# Minibinder variants against a phosphoribosyl-ATP pyrophosphatase

The binder covers a mostly helical surface of phosphoribosyl-ATP pyrophosphatase from Methyloceanibacter. This surface runs from a loop at the start of a helix, past lysines and glutamates, to a largely nonpolar stretch.

Target sequence: MSKNALDRLAATIRERRTEAADKSYTRQLLDDPIKSAKKVGEEGVEVAIAATAQDRNALLQESADLLYHFLVLLESRNIALDEVCEVLEQRMGTSGLARDKGPAG

Starting minibinder, 72 residues: SAEMDRQIADFKAKAKRVMRRIVNIIRENAAPGATSEEALDNMSPATEREVMDILAKFSPELAAFLEKLKNQ

Structure prediction before any mutation:
Amino acid sequence: MSKNALDRLAATIRERRTEAADKSYTRQLLDDPIKSAKKVGEEGVEVAIAATAQDRNALLQESADLLYHFLVLLESRNIALDEVCEVLEQRMGTSGLARDKGPAG
Amino acid sequence: SAEMDRQIADFKAKAKRVMRRIVNIIRENAAPGATSEEALDNMSPATEREVMDILAKFSPELAAFLEKLKNQ
């Protein structure tokens, strides 16, 4: 299983916790969960607008901004990305996947 | 269009004001000298309800604005 860009970004964000606060935007956000939560809310609105009324590149850029700020918020509250992924795995549910599967290939 | 761009900018500014109001409510109701983390960890149920009320008002405004943009 290869690490994806989100896993690598989460690791990078965690490493930035040791950077000097006056030199690192990520470190400033990690120290300020209220500001980090505010950024997630703002980026969510910008993603929704980009998806509705702007072009594909705008949506890509705003989506990357949202994912970055979301991962920073998680780290600022000491939640690992894998914990969120575990919740998602439970929601995708073996009950939905356990129905009649055709012949295994 | 120039008018759609103005509408988008105006709504983004509104969204930023909503988020700022939420931050202000959390900080104003925190214990004196509390860090950002402490303010969140110790948020009272009354403060939580205030924040959720603001979000509940904003959510349909966003939905209506997106529908307006979709129809232009």

Every structure here is predicted, and every outcome comes from scoring its interface rather than from measurement. Each mutant is built on the incumbent, the best design so far, and its edits carry forward only if it replaces that design.

## 1. What does A15K do in the binder's first helix?

Result: The modelled interface deteriorates sharply. Binder Ala15 rests against target Val45, and with lysine there the binder cannot be placed reliably. A long, charged side chain probably does not fit this small nonpolar space.

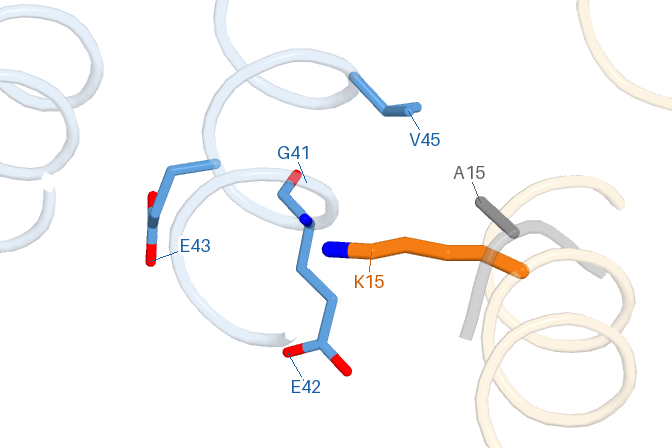
A15K overlaid on the incumbent's pose, with the old side chain gray, the new one orange, and target Gly41, Glu42, Glu43 and Val45 blue. Each close-up shows one of several predicted models, with close polar atoms joined by dashes; only those that persist from model to model count as bonds in the text.

## 2. How does S36D fare in the second helix?

Result: It is predicted to be deleterious. Binder Ser36 nestles against target Asp32 and Ile34, hydrogen bonding to Asp32 and the Ile34 backbone. The mutant's pose is uncertain, but aspartate plausibly disturbs these bonds and repels Asp32.

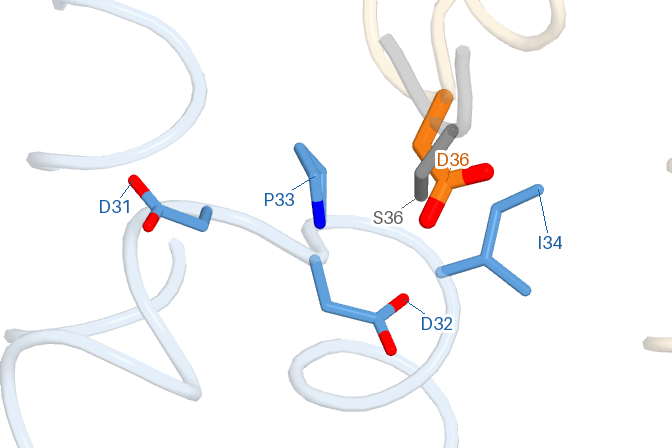
S36D beside target Asp31, Asp32, Pro33 and Ile34.

## 3. What happens when M4V and S36L come together?

Result: The mutant is far inferior by the score and has no dependable pose. Binder Met4, in the first helix, only grazes target Ala53, whereas Ser36 makes hydrogen bonds that a leucine side chain cannot. This mutant alone does not separate the two effects.

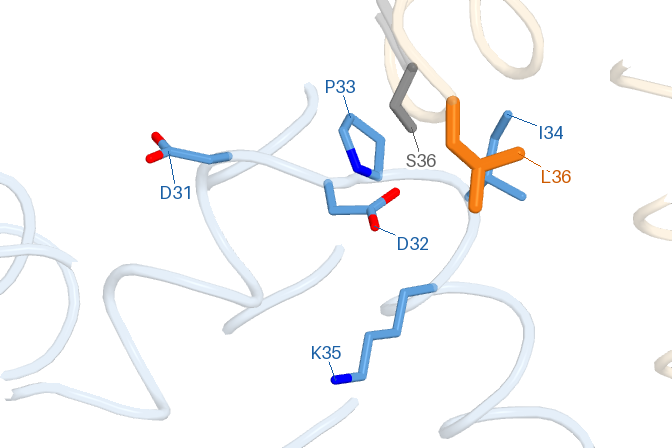
S36L overlaid on the incumbent's pose near target Asp32, Pro33 and Ile34.

## 4. What is the effect of L40F?

Result: It is predicted to be neutral, so leucine stays. In the second helix, binder Leu40 lies against target Pro33, Ile34 and Arg77. Phenylalanine keeps the last two and trades Pro33 for target Ala37, apparently an even exchange of nonpolar contact.

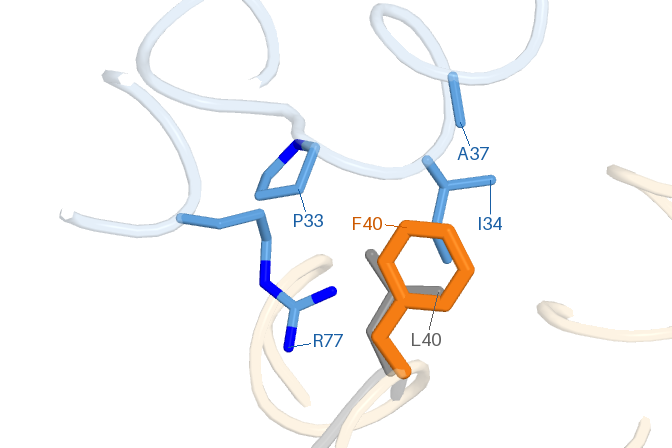
L40F with target Pro33, Ile34, Ala37 and Arg77.

## 5. How does the third helix respond to L66T?

Result: The modelled interface holds about level, and the incumbent remains. Binder Leu66 meets target Ala48, Ile49 and Thr52, while the smaller threonine reaches only Thr52. Leucine's wider contact therefore seems not to be essential.

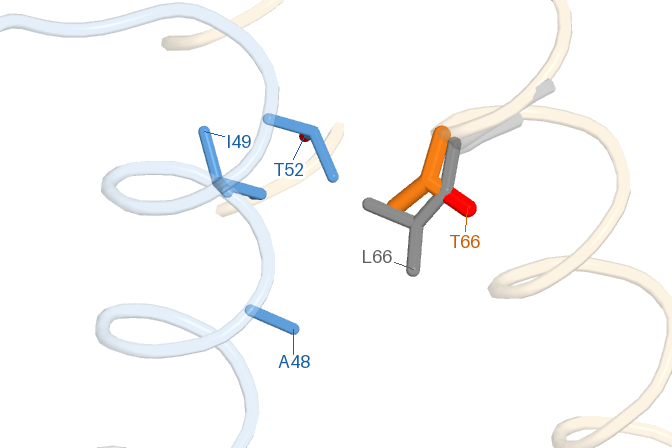
L66T facing target Ala48, Ile49 and Thr52.

## 6. What comes of pairing S36D with K70R?

Result: The modelled interface deteriorates, and the binder's placement becomes uncertain. Binder Lys70, in the third helix, hardly reaches target Thr52. The outcome resembles S36D alone, suggesting that arginine does little to offset the lost serine.

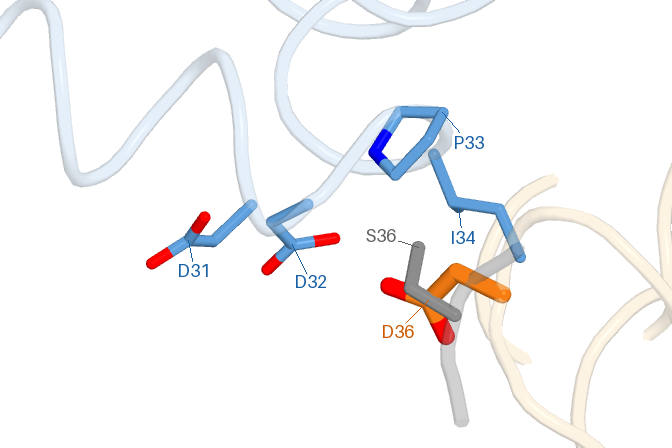
S36D near target Asp32, Pro33 and Ile34.

## 7. What does S36L do on its own?

Result: It is predicted to be strongly deleterious, so a large loss does not require M4V. No reliable pose emerges. Leucine lacks the hydroxyl that suits target Asp32 and the Ile34 backbone, and its bulk may also crowd them.

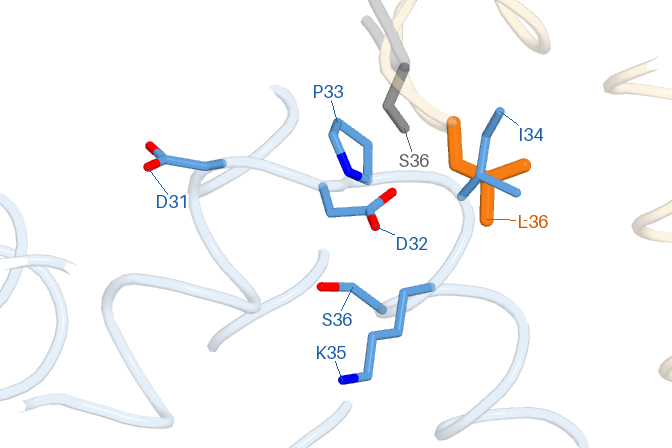
Binder edit S36L overlaid on the incumbent's pose beside target Asp32, Pro33, Ile34 and Lys35.

## 8. How does L66K compare with the incumbent?

Result: It is inferior by the score. Lysine brings a charge to where binder Leu66 covers target Ala48, Ile49 and Thr52. That may be costly on a mostly nonpolar patch, though the pose is too uncertain to show it.

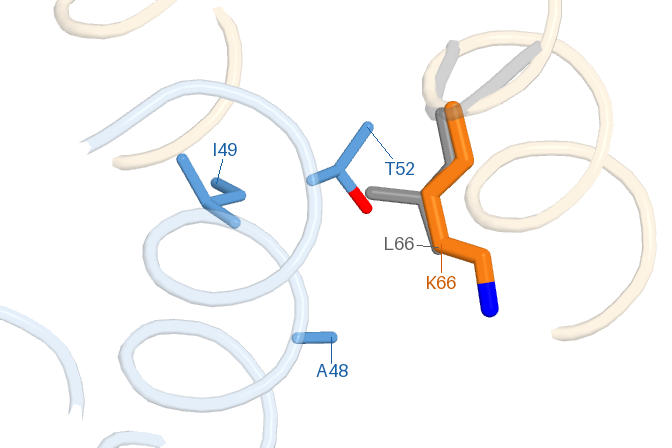
L66K with target Ala48, Ile49 and Thr52.

## 9. What about L66V?

Result: This edit is predicted to be deleterious and leaves no trustworthy pose. Valine is shorter than leucine and might cover less of target Ala48 and Ile49. Yet the similarly sized threonine is neutral, and the contacts do not explain the difference.

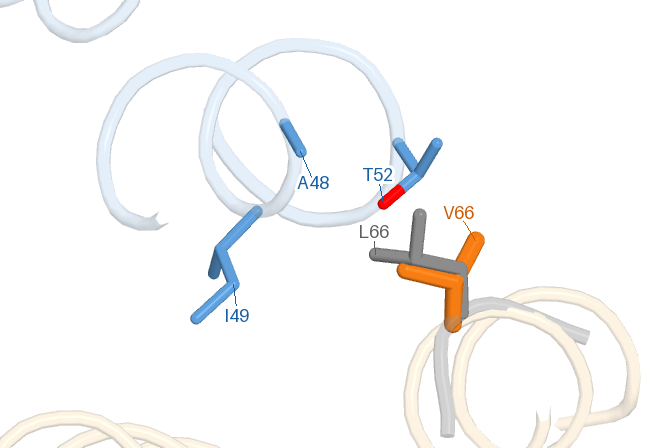
L66V opposite target Ala48, Ile49 and Thr52.

## 10. What follows from K16N with S36E?

Result: The modelled interface deteriorates greatly, and the binder cannot be positioned with confidence. Asparagine removes the positive charge of first-helix Lys16 beside target Glu42, while glutamate replaces Ser36 with an acid near target Asp32. Either or both could be responsible.

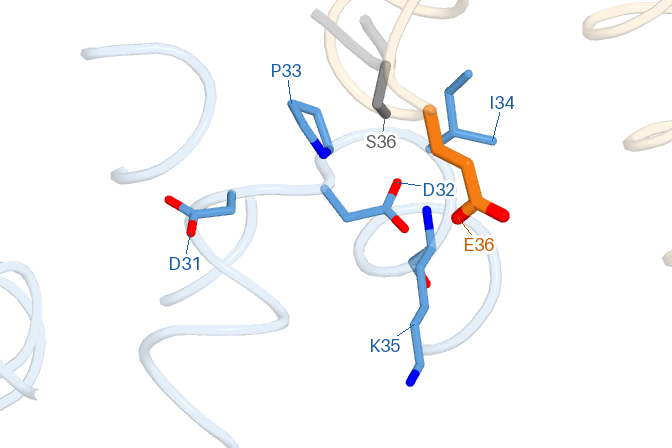
S36E overlaid on the incumbent's pose near target Asp32, Pro33 and Ile34.

## 11. How does D41W fare?

Result: The mutant is inferior by the score, with an unsettled pose. Binder Asp41, in the second helix, forms a salt bridge with target Arg77. Bulky, uncharged tryptophan cannot keep that pairing, which likely accounts for the decline.

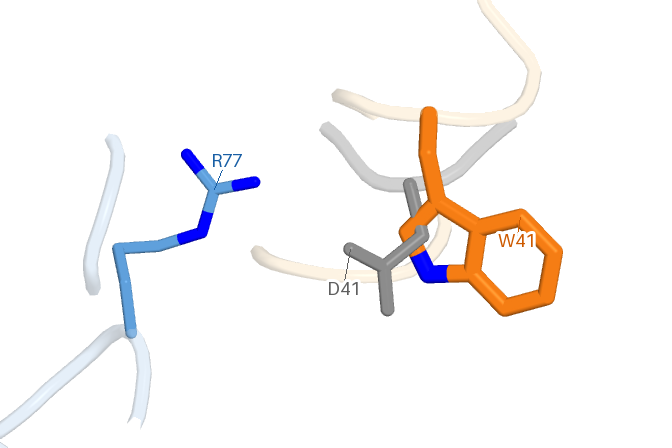
D41W beside target Arg77.

## 12. What does V23E do in the first helix?

Result: The modelled interface improves, and this mutant becomes the incumbent. Like valine, binder Glu23 lies against target Ile34 and Lys38, but it adds a salt bridge to Lys38. That attraction appears to outweigh the like charge of nearby target Asp32. Binder Ser36 also gains contact with target Pro33.

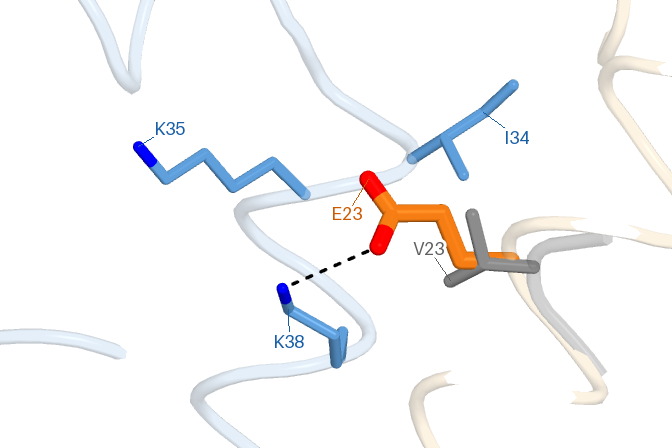
V23E with target Ile34, Lys35 and Lys38.

## 13. What happens with M19F and R20D together?

Result: The pair is predicted to be beneficial, and both first-helix edits carry forward. Binder Phe19 keeps methionine's contacts with target Lys38, Gly41 and Glu42 and extends to Val45. Binder Arg20 holds a positive charge near Lys38, whereas Asp20 forms a salt bridge with it, albeit close to the negative Glu42.

Meanwhile, binder Lys16 loses contact with Glu42 and sits near the like-charged Lys38. Broader packing and better charge matching may both help, but neither edit is tested alone.

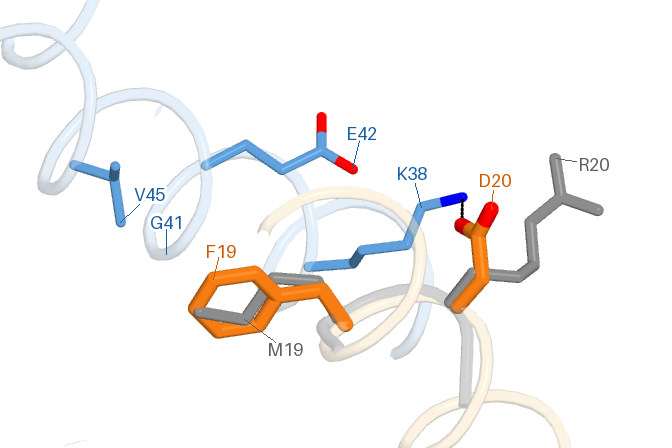
M19F and R20D against target Lys38, Gly41, Glu42 and Val45.

## 14. What is the effect of I8L?

Result: The modelled interface deteriorates. In the first helix, binder Ile8 contacts target Ile49, but leucine meets the polar Gln54 instead, and binder Phe11 loses target Val45. Side-chain shape seems to matter here, even at equal size.

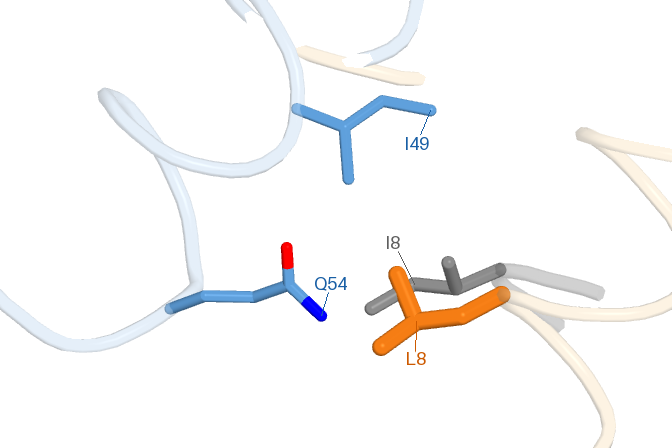
I8L with target Ile49 and Gln54.

## 15. How do L62R and L69Y fare in the third helix?

Result: Together they are inferior by the score. Binder position 62 only skims target Val45, whether leucine or arginine. Binder Leu69 sits against target Ala53, while tyrosine merely brushes Thr52 and Ala53. Looser packing or the added charge could be the cause.

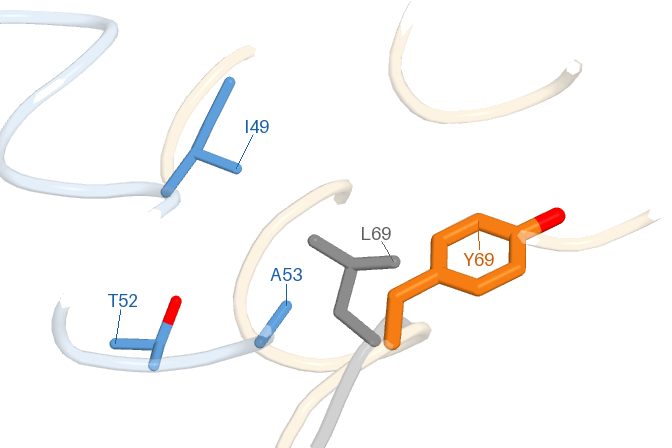
L69Y near target Ile49, Thr52 and Ala53.

## 16. What does P60G do?

Result: The mutant is superior by the score and becomes the incumbent. Neither proline nor glycine at this third-helix position makes a lasting contact with the target, so contacts do not explain the gain. A freer backbone might let the helix settle differently.

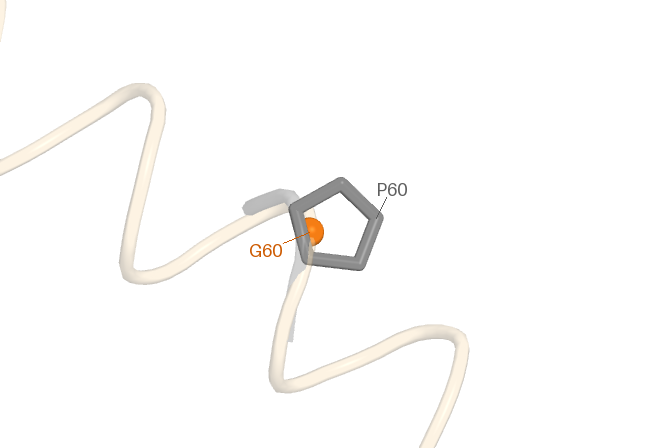
P60G, with no target residue close enough to draw.

## 17. How does S36Y compare with the incumbent?

Result: It is far inferior by the score. Binder Tyr36 still touches target Pro33 and Ile34, but loses serine's contact with Asp32 and its hydrogen bonds to Asp32 and the Ile34 backbone. Aromatic packing appears to be a poor substitute for those bonds.

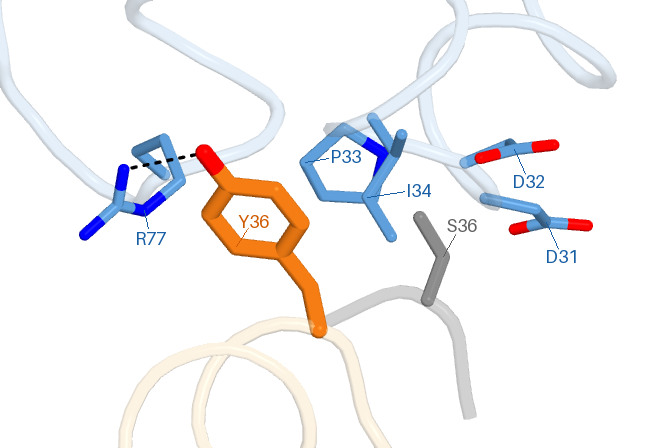
S36Y among target Asp32, Pro33, Ile34 and Arg77.

## 18. What comes of K12I in the first helix?

Result: The edit is predicted to be neutral and is not kept. Both lysine and isoleucine lean on target Glu46 and Ile49, and binder Lys16 regains contact with target Glu42. Binder position 12 may contribute more through its hydrocarbon portion than through charge.

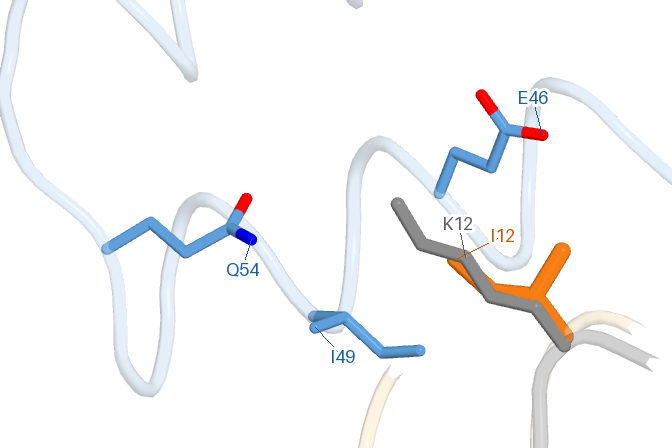
K12I with target Glu46, Ile49 and Gln54.

## 19. What happens when S36D accompanies E37A?

Result: The modelled interface deteriorates steeply. Binder Asp36 stays against target Asp32, Pro33 and Ile34, but loses serine's hydrogen bonds and puts a like charge beside Asp32. Neighbouring binder Glu37 grazes target Pro33 and Asn78, and alanine grazes only Pro33. Binder Phe19 also loses target Val45. Earlier mutants implicate S36D, though E37A may add to the loss.

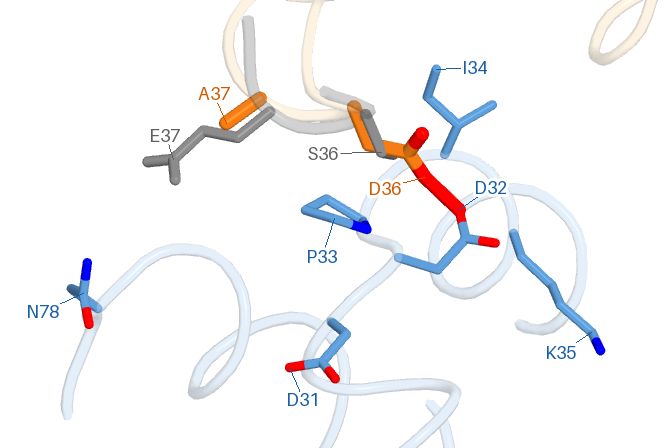
S36D and E37A near target Asp32, Pro33, Ile34 and Asn78.

## Which design ranks highest?

The best design is mutant 16, which carries M19F, R20D, V23E and P60G. It is far superior to the start by the score, and its interface is predicted with confidence.

Final sequence: SAEMDRQIADFKAKAKRVFDRIENIIRENAAPGATSEEALDNMSPATEREVMDILAKFSGELAAFLEKLKNQ

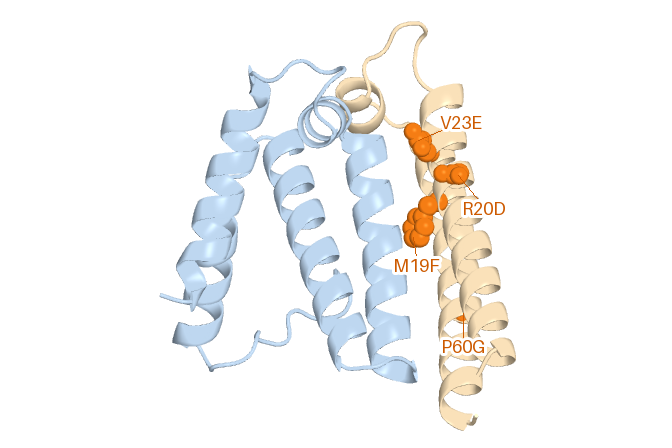
The whole final complex, with the target pale blue, the binder pale orange and the side chains that differ from the start as orange spheres.

## What does this target want from a binder?

The predictions favor serine at binder position 36, where a small hydroxyl side chain can bond to target Asp32 and the Ile34 backbone. Every mutant with an acidic or bulky replacement ranks lower.

They also favor acids facing the target's basic residues: binder Glu23 at Lys38, and binder Asp41 at Arg77. Binder Phe19 and Asp20 are favored as a pair, adding packing on target Val45 and another salt bridge to Lys38.

Along the target stretch from Val45 to Ala53, the models prefer fitted nonpolar side chains, including the binder's small Ala15, its branched Ile8, and Leu62 and Leu69, which are tested only together. Binder position 66 accepts leucine or threonine, position 40 leucine or phenylalanine, and position 12 lysine or isoleucine. Away from the interface, glycine is favored over proline at position 60.

Besides replacing Ser36, the binder edits that the predictions advise against are A15K above all, then I8L, D41W, L66K, L66V and the combination of L62R with L69Y.